# Substitutions in a minibinder against a DUF2471 domain-containing protein

Target, a DUF2471 domain-containing protein from Pseudomonadota (possibly one domain of it): MQHLELCERILEHYGAAGRVAAETLQDALRLNFDNGVEMEVRYPLSDAYAIAWRWGEAELRIDTAPLHPELATFPNHLHRDDGSLAADPLTRIDAAPWDNLRAVIDAVLQAPLLET

Starting binder, 92 residues: QNYYNLDEEDRRMIDTLAKYLEKKFELKVEGGMEELKQKLSEILYAESEDEFYEALDELKEKFAKDEESAEELRKLLKFIVYGGFRDWRRNR

Here is the predicted structure of the unmutated complex.
């Protein structure tokens, strides 16, 4: 059960500081960040995932839908809050799910819109 | 939705998806890549869950190698459509 294992890793890694709360849903994880981000993680396979988050009115998503062959990180890509598509700066298809998820959580904790 | 009525960008996305799925699931496409693309267009642009699952069942019956791969194909297409494609289309 990949979502249950990821949920346990999130709670172990982030739970003591209280920065991220996580719960499992039937086919997803729901995360609430102390900066106000709400995130939903769907990770059915190591190479098929969608990580979507909302910060106020802004919505962003990293996903692996193989629809955008022009992007350097195909199949994974970033939907920015302005609706544009970009190469995925955070995840790699060949990385372990926890490593990918940790990279996204850390980046979103630092900057919800991924702007630096 | 009719594949040949889509604009070039949408057709390229479906062509990419068709090639990806054919390789990943070893789909039975002997002379049928055009039919596969048409079914994927119907799936991606389905206006209801009933329409989506009806098109998906037809695709699996025609192209899936076996029942196990048909089930994995169903999971992936549901994930693609409801996990990303519909949201992208609405924001476009």
């Amino acid at each position: 059960m990949q979502h249950l294992e990821l949920c346990e890793r999130i709670l172990e890694h982030y739970g003591a500081a209280g920065r991220v709360a996580a719960e499992t849903l039937q086919d997803a994880l729901r995360l609430n960040f102390d900066n106000g981000v709400e995130m939903e993680v769907r990770y059915p396979l190591s190479d098929a995932y969608a990580i979507a988050w909302r910060w106020g009115e802004a919505e962003l998503r990293i996903d692996t839908a193989p629809l955008h062959p022009e992007l350097a990180t195909f199949p994974n890509h970033l939907h920015r809050d302005d609706g544009s598509l970009a190469a995925d700066p955070l995840t790699r298809i060949d990385a372990a799910p926890w490593d990918n998820l940790r990279a996204v959580i850390d980046a979103v904790l630092q900057a919800p819109l991924l702007e630096t | 939705q009719n594949y040949y009525n889509l604009d070039e960008e949408d057709r390229r996305m479906i062509d990419t998806l068709a090639k990806y799925l054919e390789k990943k699931f070893e789909l039975k496409v002997e002379g049928g890549m055009e039919e596969l693309k048409q079914k994927l267009s119907e799936i991606l642009y389905a206006e209801s869950e009933d329409e989506f699952y009806e098109a998906l069942d037809e695709l699996k019956e025609k192209f899936a190698k076996d029942e196990e791969s048909a089930e994995e194909l169903r999971k992936l297409l549901k994930f693609i459509v409801y996990g990303g494609f519909r949201d992208w289309r609405r924001n476009r």

The site lay mostly on target loops. From binder helix 1, Met13, Thr16, Leu17 and Tyr20 covered a nonpolar patch of target Pro66, Leu67, Pro69 and Phe74, and Lys24 formed a salt bridge with target Asp47. From binder helix 4, Phe79 rested on target Pro44, Ala48, Tyr49 and Ala50. Binder Ile80, Phe85 and Trp88 lined the target loop from Ala65 to His68, and binder Asp87 paired with target Arg61.

All structures were computer models, and the effects on binding were predicted from them rather than measured. Residues below belong to the binder unless marked as the target's.

1. With Leu76Phe, the binder was predicted to bind about as strongly as the starting design, which remained the running best. This helix 4 leucine had only grazed target Ala48, whereas the larger ring lay against target Ala48 and Pro66. Tyr20 also reached target Phe74, but Phe85 lost its packing on target Leu67, possibly offsetting the gains.

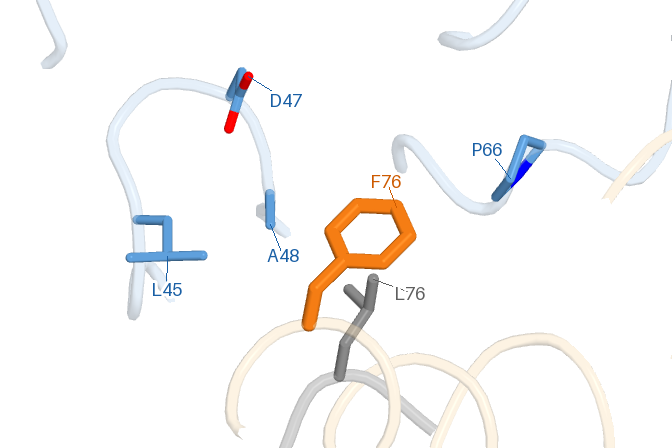
Leu76Phe beside target Leu45, Asp47, Ala48 and Pro66, with the old side chain gray, the new one orange and target residues blue. The close-ups each come from a single predicted structure, whose polar contacts are dashed; the description keeps to bonds found in a majority of the models.

2. Following Glu72Gly/Leu76Phe, the modelled complex was more stable, and it became the running best. Phe76 again met target Ala48 and Pro66, while the binder shifted and Tyr20 reached target Phe74 and Pro75. Comparison with trial 1 pointed to Glu72Gly as the difference, at least alongside Phe76. Neither residue at position 72 had a lasting target contact, so its effect was probably indirect.

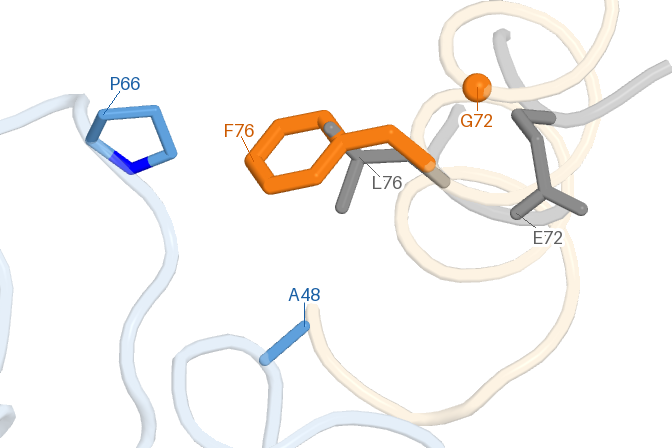
Glu72Gly/Leu76Phe with target Ala48 and Pro66.

3. For Ile80Val/Arg86Tyr, the prediction was that binding held, and the running best stayed. In this pose Ile80 had only brushed target Pro66, and Arg86 target Leu67. Neither replacement kept a steady contact, but apparently little was lost.

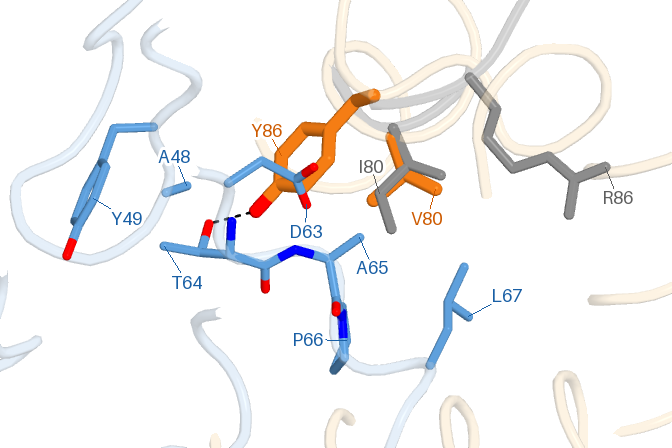
Ile80Val/Arg86Tyr with target Ala48, Tyr49 and Asp63 through Leu67.

4. With Asn91Arg introduced, the predicted affinity held steady, and the substitution was not kept. At this far end of helix 4, neither the amide nor the longer, charged side chain found a stable partner on the target.

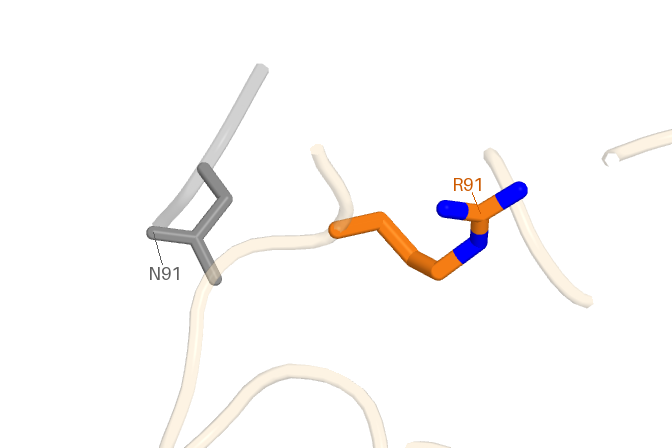
Asn91Arg, with the old binder laid onto the new pose and no target residue near enough to draw.

5. Edited by Leu17Phe/Tyr20Asp, the binder was expected to bind far less strongly. Leu17 had rested on target Pro66, and Tyr20 on target Pro66, Phe74 and Pro75. The variant could not be placed reliably, so its contacts were unknown. Putting a carboxylate against nonpolar rings could have been costly, as could crowding at position 17.

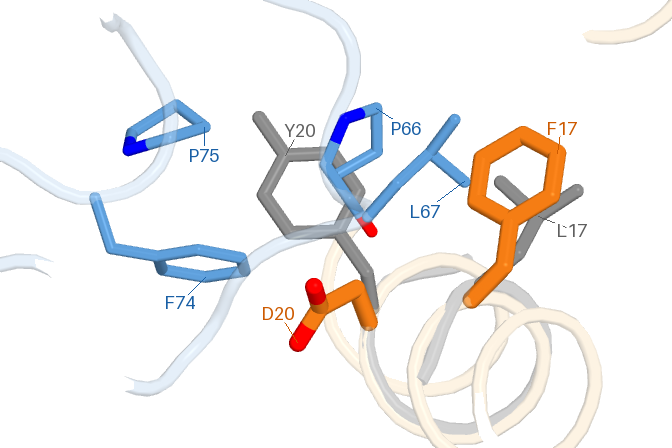
Leu17Phe/Tyr20Asp laid onto the earlier pose, with target Pro66, Leu67, Phe74 and Pro75.

6. Following Lys19Glu/Phe79Tyr, the complex was predicted to be far more stable, and it became the running best. Phe79 had lain on target Arg42, Pro44, Ala48 and Tyr49. Tyrosine kept the first two and hydrogen-bonded to target Asp27, and in the shifted pose Ile80 settled on target Pro44 and Ala48, and Lys75 on target Pro44. Position 19 made no steady contact, so the new hydroxyl was the likelier cause, though it was not tested alone.

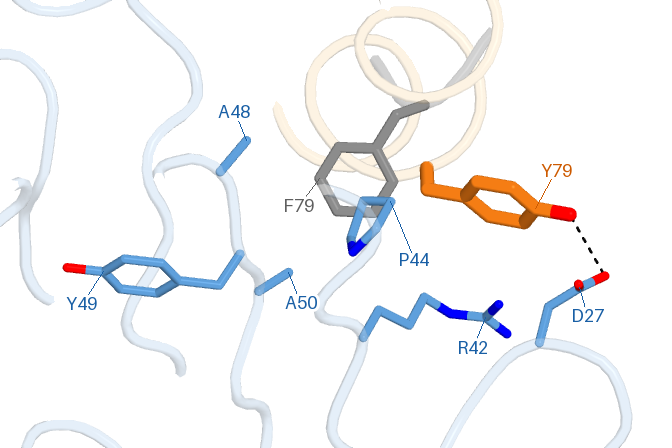
Phe79Tyr with target Asp27, Arg42, Pro44 and Ala48 through Ala50.

7. For Val81Asp/Phe85Leu, computed binding worsened greatly. Leu85 packed against target Ala65 and Leu67, more than the phenylalanine had, but Asp81 lost valine's light touch on target Ala65, Pro66 and Leu67. A charge beside this nonpolar loop may have been the problem, although the two substitutions were not separated.

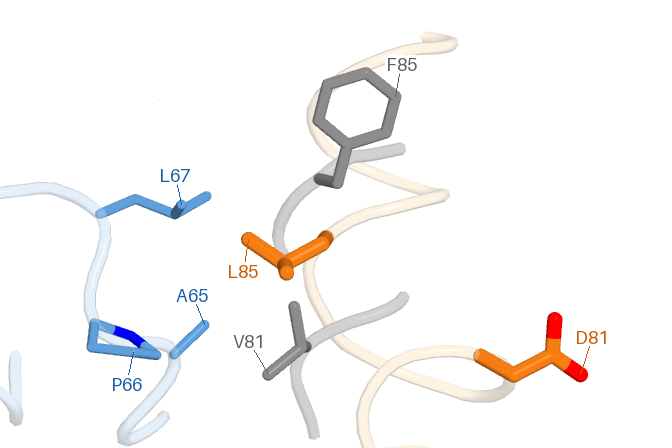
Val81Asp/Phe85Leu with target Ala65, Pro66 and Leu67.

8. With Phe76Leu/Tyr79Phe introduced, the predicted affinity fell sharply. Both positions returned to their starting residues. Leu76 gave up the ring's packing on target Leu45, Ala48 and Pro66. Phe79, with no hydroxyl for target Asp27, moved back onto target Ala48 and Tyr49, and Ile80 lost target Pro44 and Ala48.

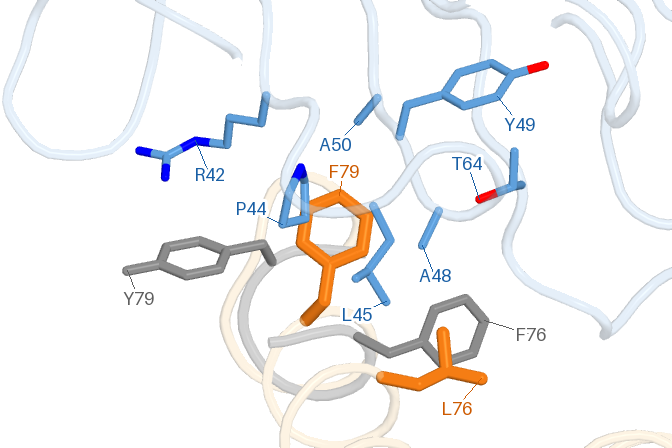
Phe76Leu/Tyr79Phe with target Arg42, Pro44, Leu45 and Ala48 through Ala50.

9. With Leu17Met/Tyr79Val, the binder was predicted to bind about as strongly, and the running best stayed. Val79 lost the hydrogen bond to target Asp27, but Lys78 formed a salt bridge with that residue. Met17 kept target Pro66, added a backbone hydrogen bond to it and reached target Leu67. These gains may have made up for the missing tyrosine.

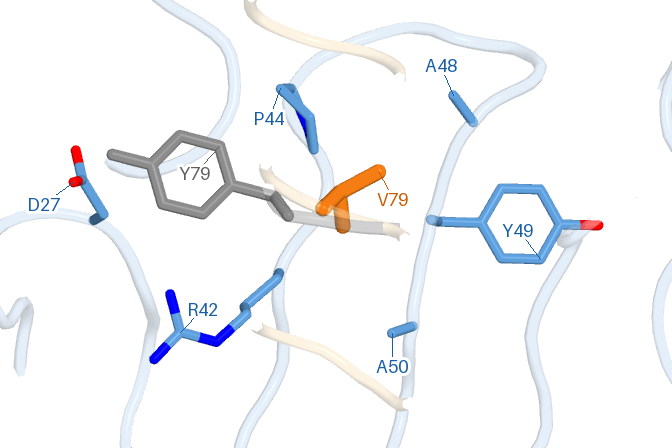
Tyr79Val with target Asp27, Arg42, Pro44 and Ala48 through Ala50.

10. Following Phe76Val/Asn91Thr, the modelled complex was far less stable. The short valine only skimmed target Leu45 and Ala48, while position 91 stayed marginal. As the binder shifted, Tyr20 left target Phe74 and Pro75, Tyr79 lost its hydrogen bond, and Lys78 approached the like charge of target Arg42. Removal of the ring seemed the likelier trigger.

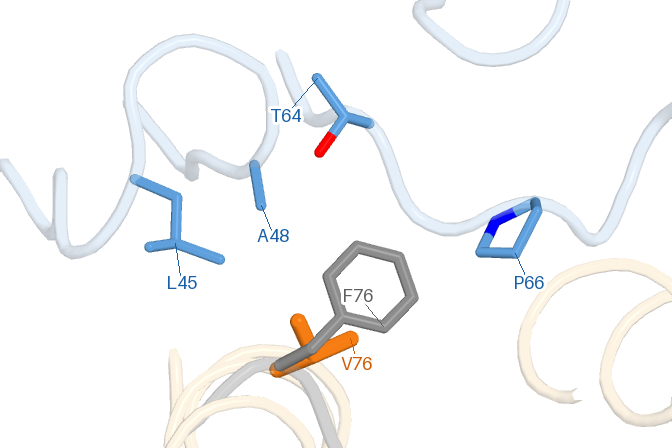
Phe76Val with target Leu45, Ala48, Thr64 and Pro66.

11. For Tyr79Arg, predicted binding held, and the running best kept its tyrosine. Arginine still lay against target Asp27 and Pro44, and it replaced the hydrogen bond to the aspartate with a salt bridge. This suggested that engaging the carboxylate mattered more than having a ring here.

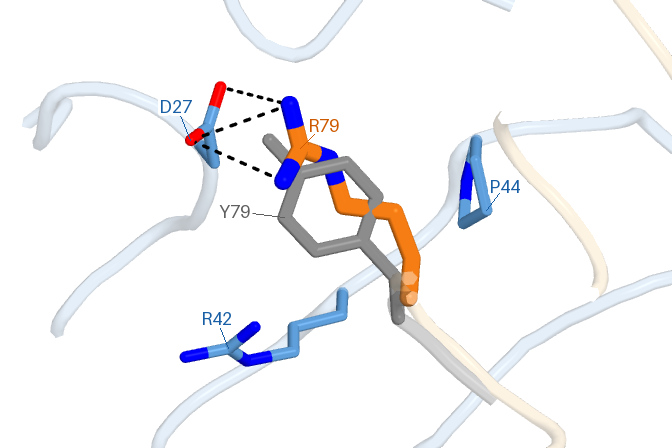
Tyr79Arg with target Asp27, Arg42 and Pro44.

12. With Phe85Tyr/Asn91Tyr introduced, the computed affinity fell steeply. Both positions had made only glancing contact. Tyr85 now hydrogen-bonded to target Thr64 and packed around it, and Tyr91 met target Arg61 and His79. However, the binder moved and Tyr79 let go of target Asp27, so the added contacts seemed to cost a more valuable one.

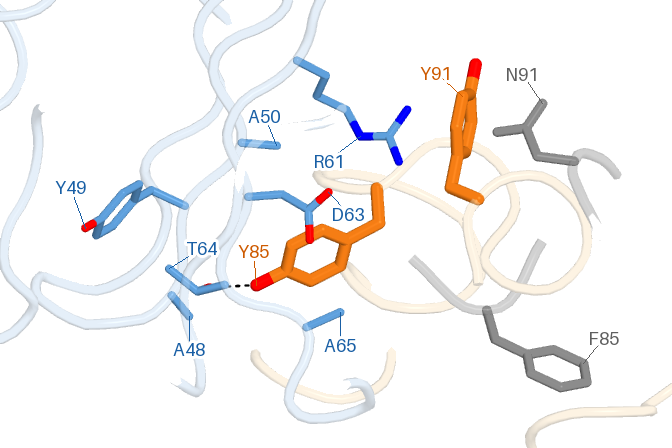
Phe85Tyr/Asn91Tyr, with the old binder laid onto the new pose, near target Ala50, Arg61, Asp63, Thr64 and Ala65.

13. Edited by Phe76Leu, the binder was expected to bind far less strongly. Packing on target Leu45, Ala48 and Pro66 dwindled to a brush with the alanine, and in the altered pose Tyr79 lost target Asp27. The ring had made little difference in trial 1, so its value appeared to depend on the surrounding design.

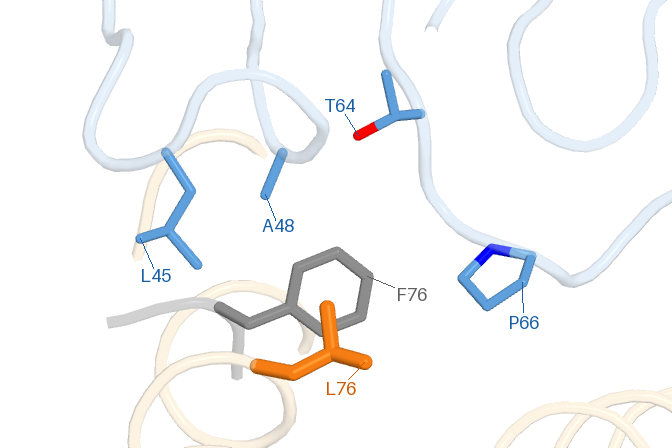
Phe76Leu with target Leu45, Ala48, Thr64 and Pro66.

14. Following Arg90Thr, the predicted complex was much less stable. Neither residue had a steady target contact. The binder shifted and Phe76 came off target Leu45, but the contacts did not explain so large a loss.

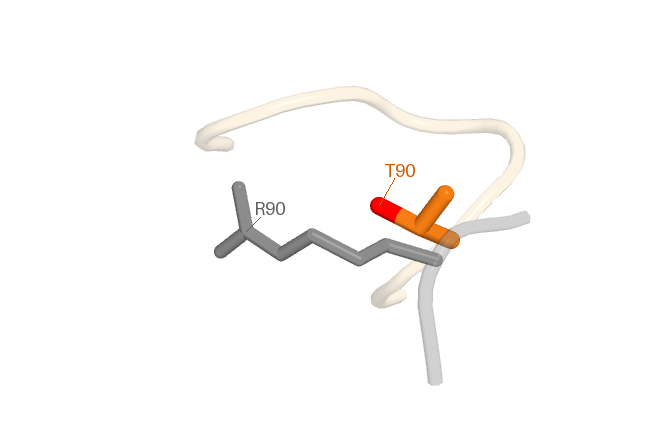
Arg90Thr, with the old binder laid onto the new pose and no target residue near enough to draw.

15. For Ile80Leu, modelled binding worsened greatly. Isoleucine had fitted among target Pro44, Ala48, Tyr49, Thr64 and Ala65, of which leucine kept only the last, and Tyr79 lost its hydrogen bond. As the two side chains are the same size, the position of the branch probably mattered.

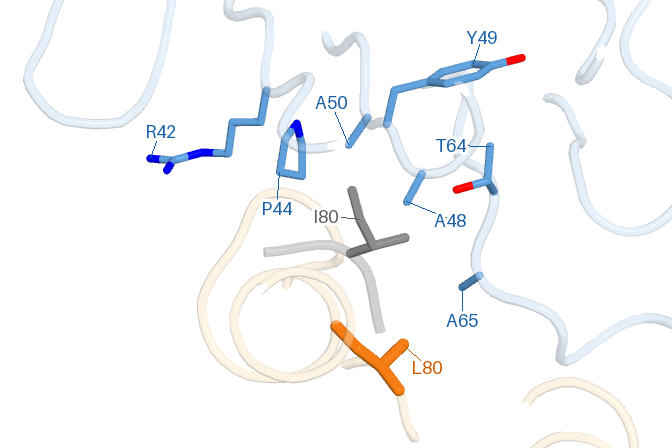
Ile80Leu with target Pro44, Ala48, Tyr49, Thr64 and Ala65.

16. With Lys24Gly introduced, the predicted affinity dropped far below that of the running best. The salt bridge to target Asp47 disappeared, leaving glycine in faint contact with target Pro44 and Leu45. Besides removing the charge, glycine may have loosened helix 1.

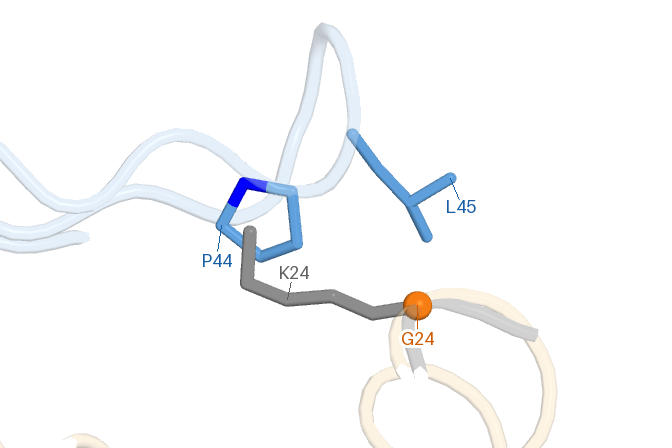
Lys24Gly, with the old binder laid onto the new pose, near target Pro44 and Leu45.

17. With Tyr79Trp/Arg90Lys, the binder was predicted to bind much less strongly. Tryptophan left target Asp27 and spread over target Pro44, Ala48, Tyr49, Thr64 and Ala65, apparently displacing Ile80 from the first two. Lys90 made no steady contact, but after trial 14 it could not be assumed harmless.

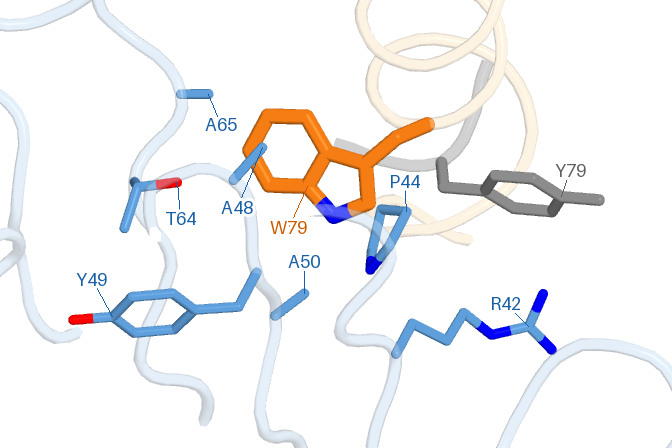
Tyr79Trp with target Pro44, Ala48, Tyr49, Thr64 and Ala65.

18. Following Glu26Gly/Tyr79Phe, the computed complex was far less stable. As in trial 8, Phe79 traded target Asp27 for target Ala48, Tyr49 and Ala50, and both Lys75 and Ile80 lost packing. This again implicated the hydroxyl, though an indirect effect of Gly26, in a loop without steady target contact, remained possible.

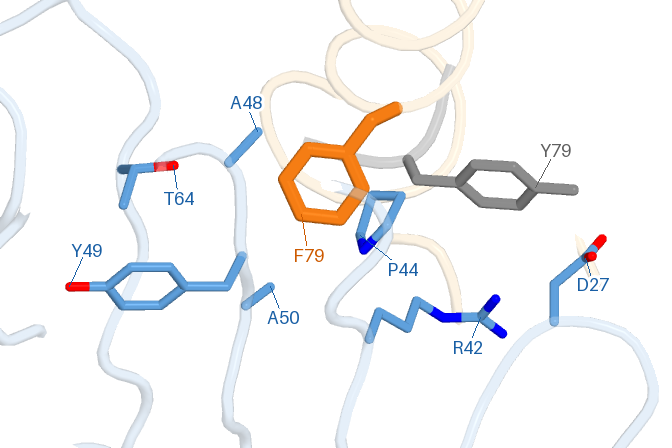
Tyr79Phe with target Asp27, Arg42, Pro44 and Ala48 through Ala50.

19. For Gly84Ala, predicted binding improved, and the variant became the running best. Alanine kept glycine's light contact with target Arg61, Ala65 and Leu67 and also brushed target Asp63. Trp88 gained packing on target His79 and Leu85, while Phe76 lost target Leu45. The methyl group may have filled a small gap or steadied helix 4, since alanine favors helices more than glycine does.

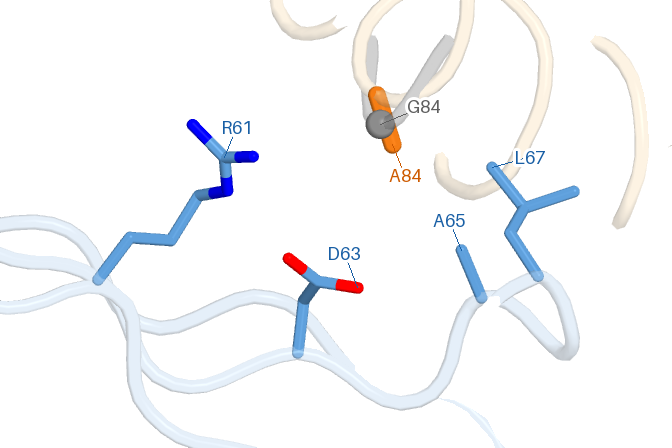
Gly84Ala with target Arg61, Asp63, Ala65 and Leu67.

The best design overall carried Lys19Glu/Glu72Gly/Leu76Phe/Phe79Tyr/Gly84Ala. It was predicted to bind far better than the start, and its interface was modelled with confidence.

Final binder: QNYYNLDEEDRRMIDTLAEYLEKKFELKVEGGMEELKQKLSEILYAESEDEFYEALDELKEKFAKDEESAEGLRKFLKYIVYGAFRDWRRNR

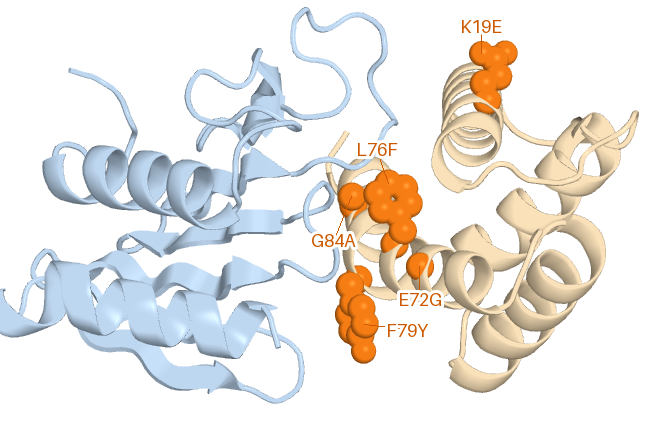
The whole final complex, with the target pale blue, the binder pale orange and the side chains that differ from the start as orange spheres.

The predictions favored a binder that covered the target's nonpolar loops and paired with the charges around them. On helix 1, this meant nonpolar side chains at 13 and 17 and tyrosine at 20 over target Pro66, Leu67, Phe74 and Pro75, with Lys24 opposite target Asp47. On helix 4, it meant phenylalanine at 76 against target Ala48 and Pro66, isoleucine at 80, and tyrosine or arginine at 79 to engage target Asp27. Valine at 79 was tolerated alongside Met17, when Lys78 took over that role. Glycine at 72 and alanine at 84 helped with little or no direct contact, and Asp87 and Trp88 completed the interface at target Arg61, His68, His79 and Leu85.

In the improved pose, the predictions disfavored a smaller residue at 76, leucine at 80, glycine at 24 and threonine at 90. Designs with aspartate at 20 or 81, phenylalanine or tryptophan at 79, or tyrosines at 85 and 91 also fared poorly, though these changes were tested only in pairs. Extra contacts did not improve predicted binding when they came at the expense of the hold on target Asp27.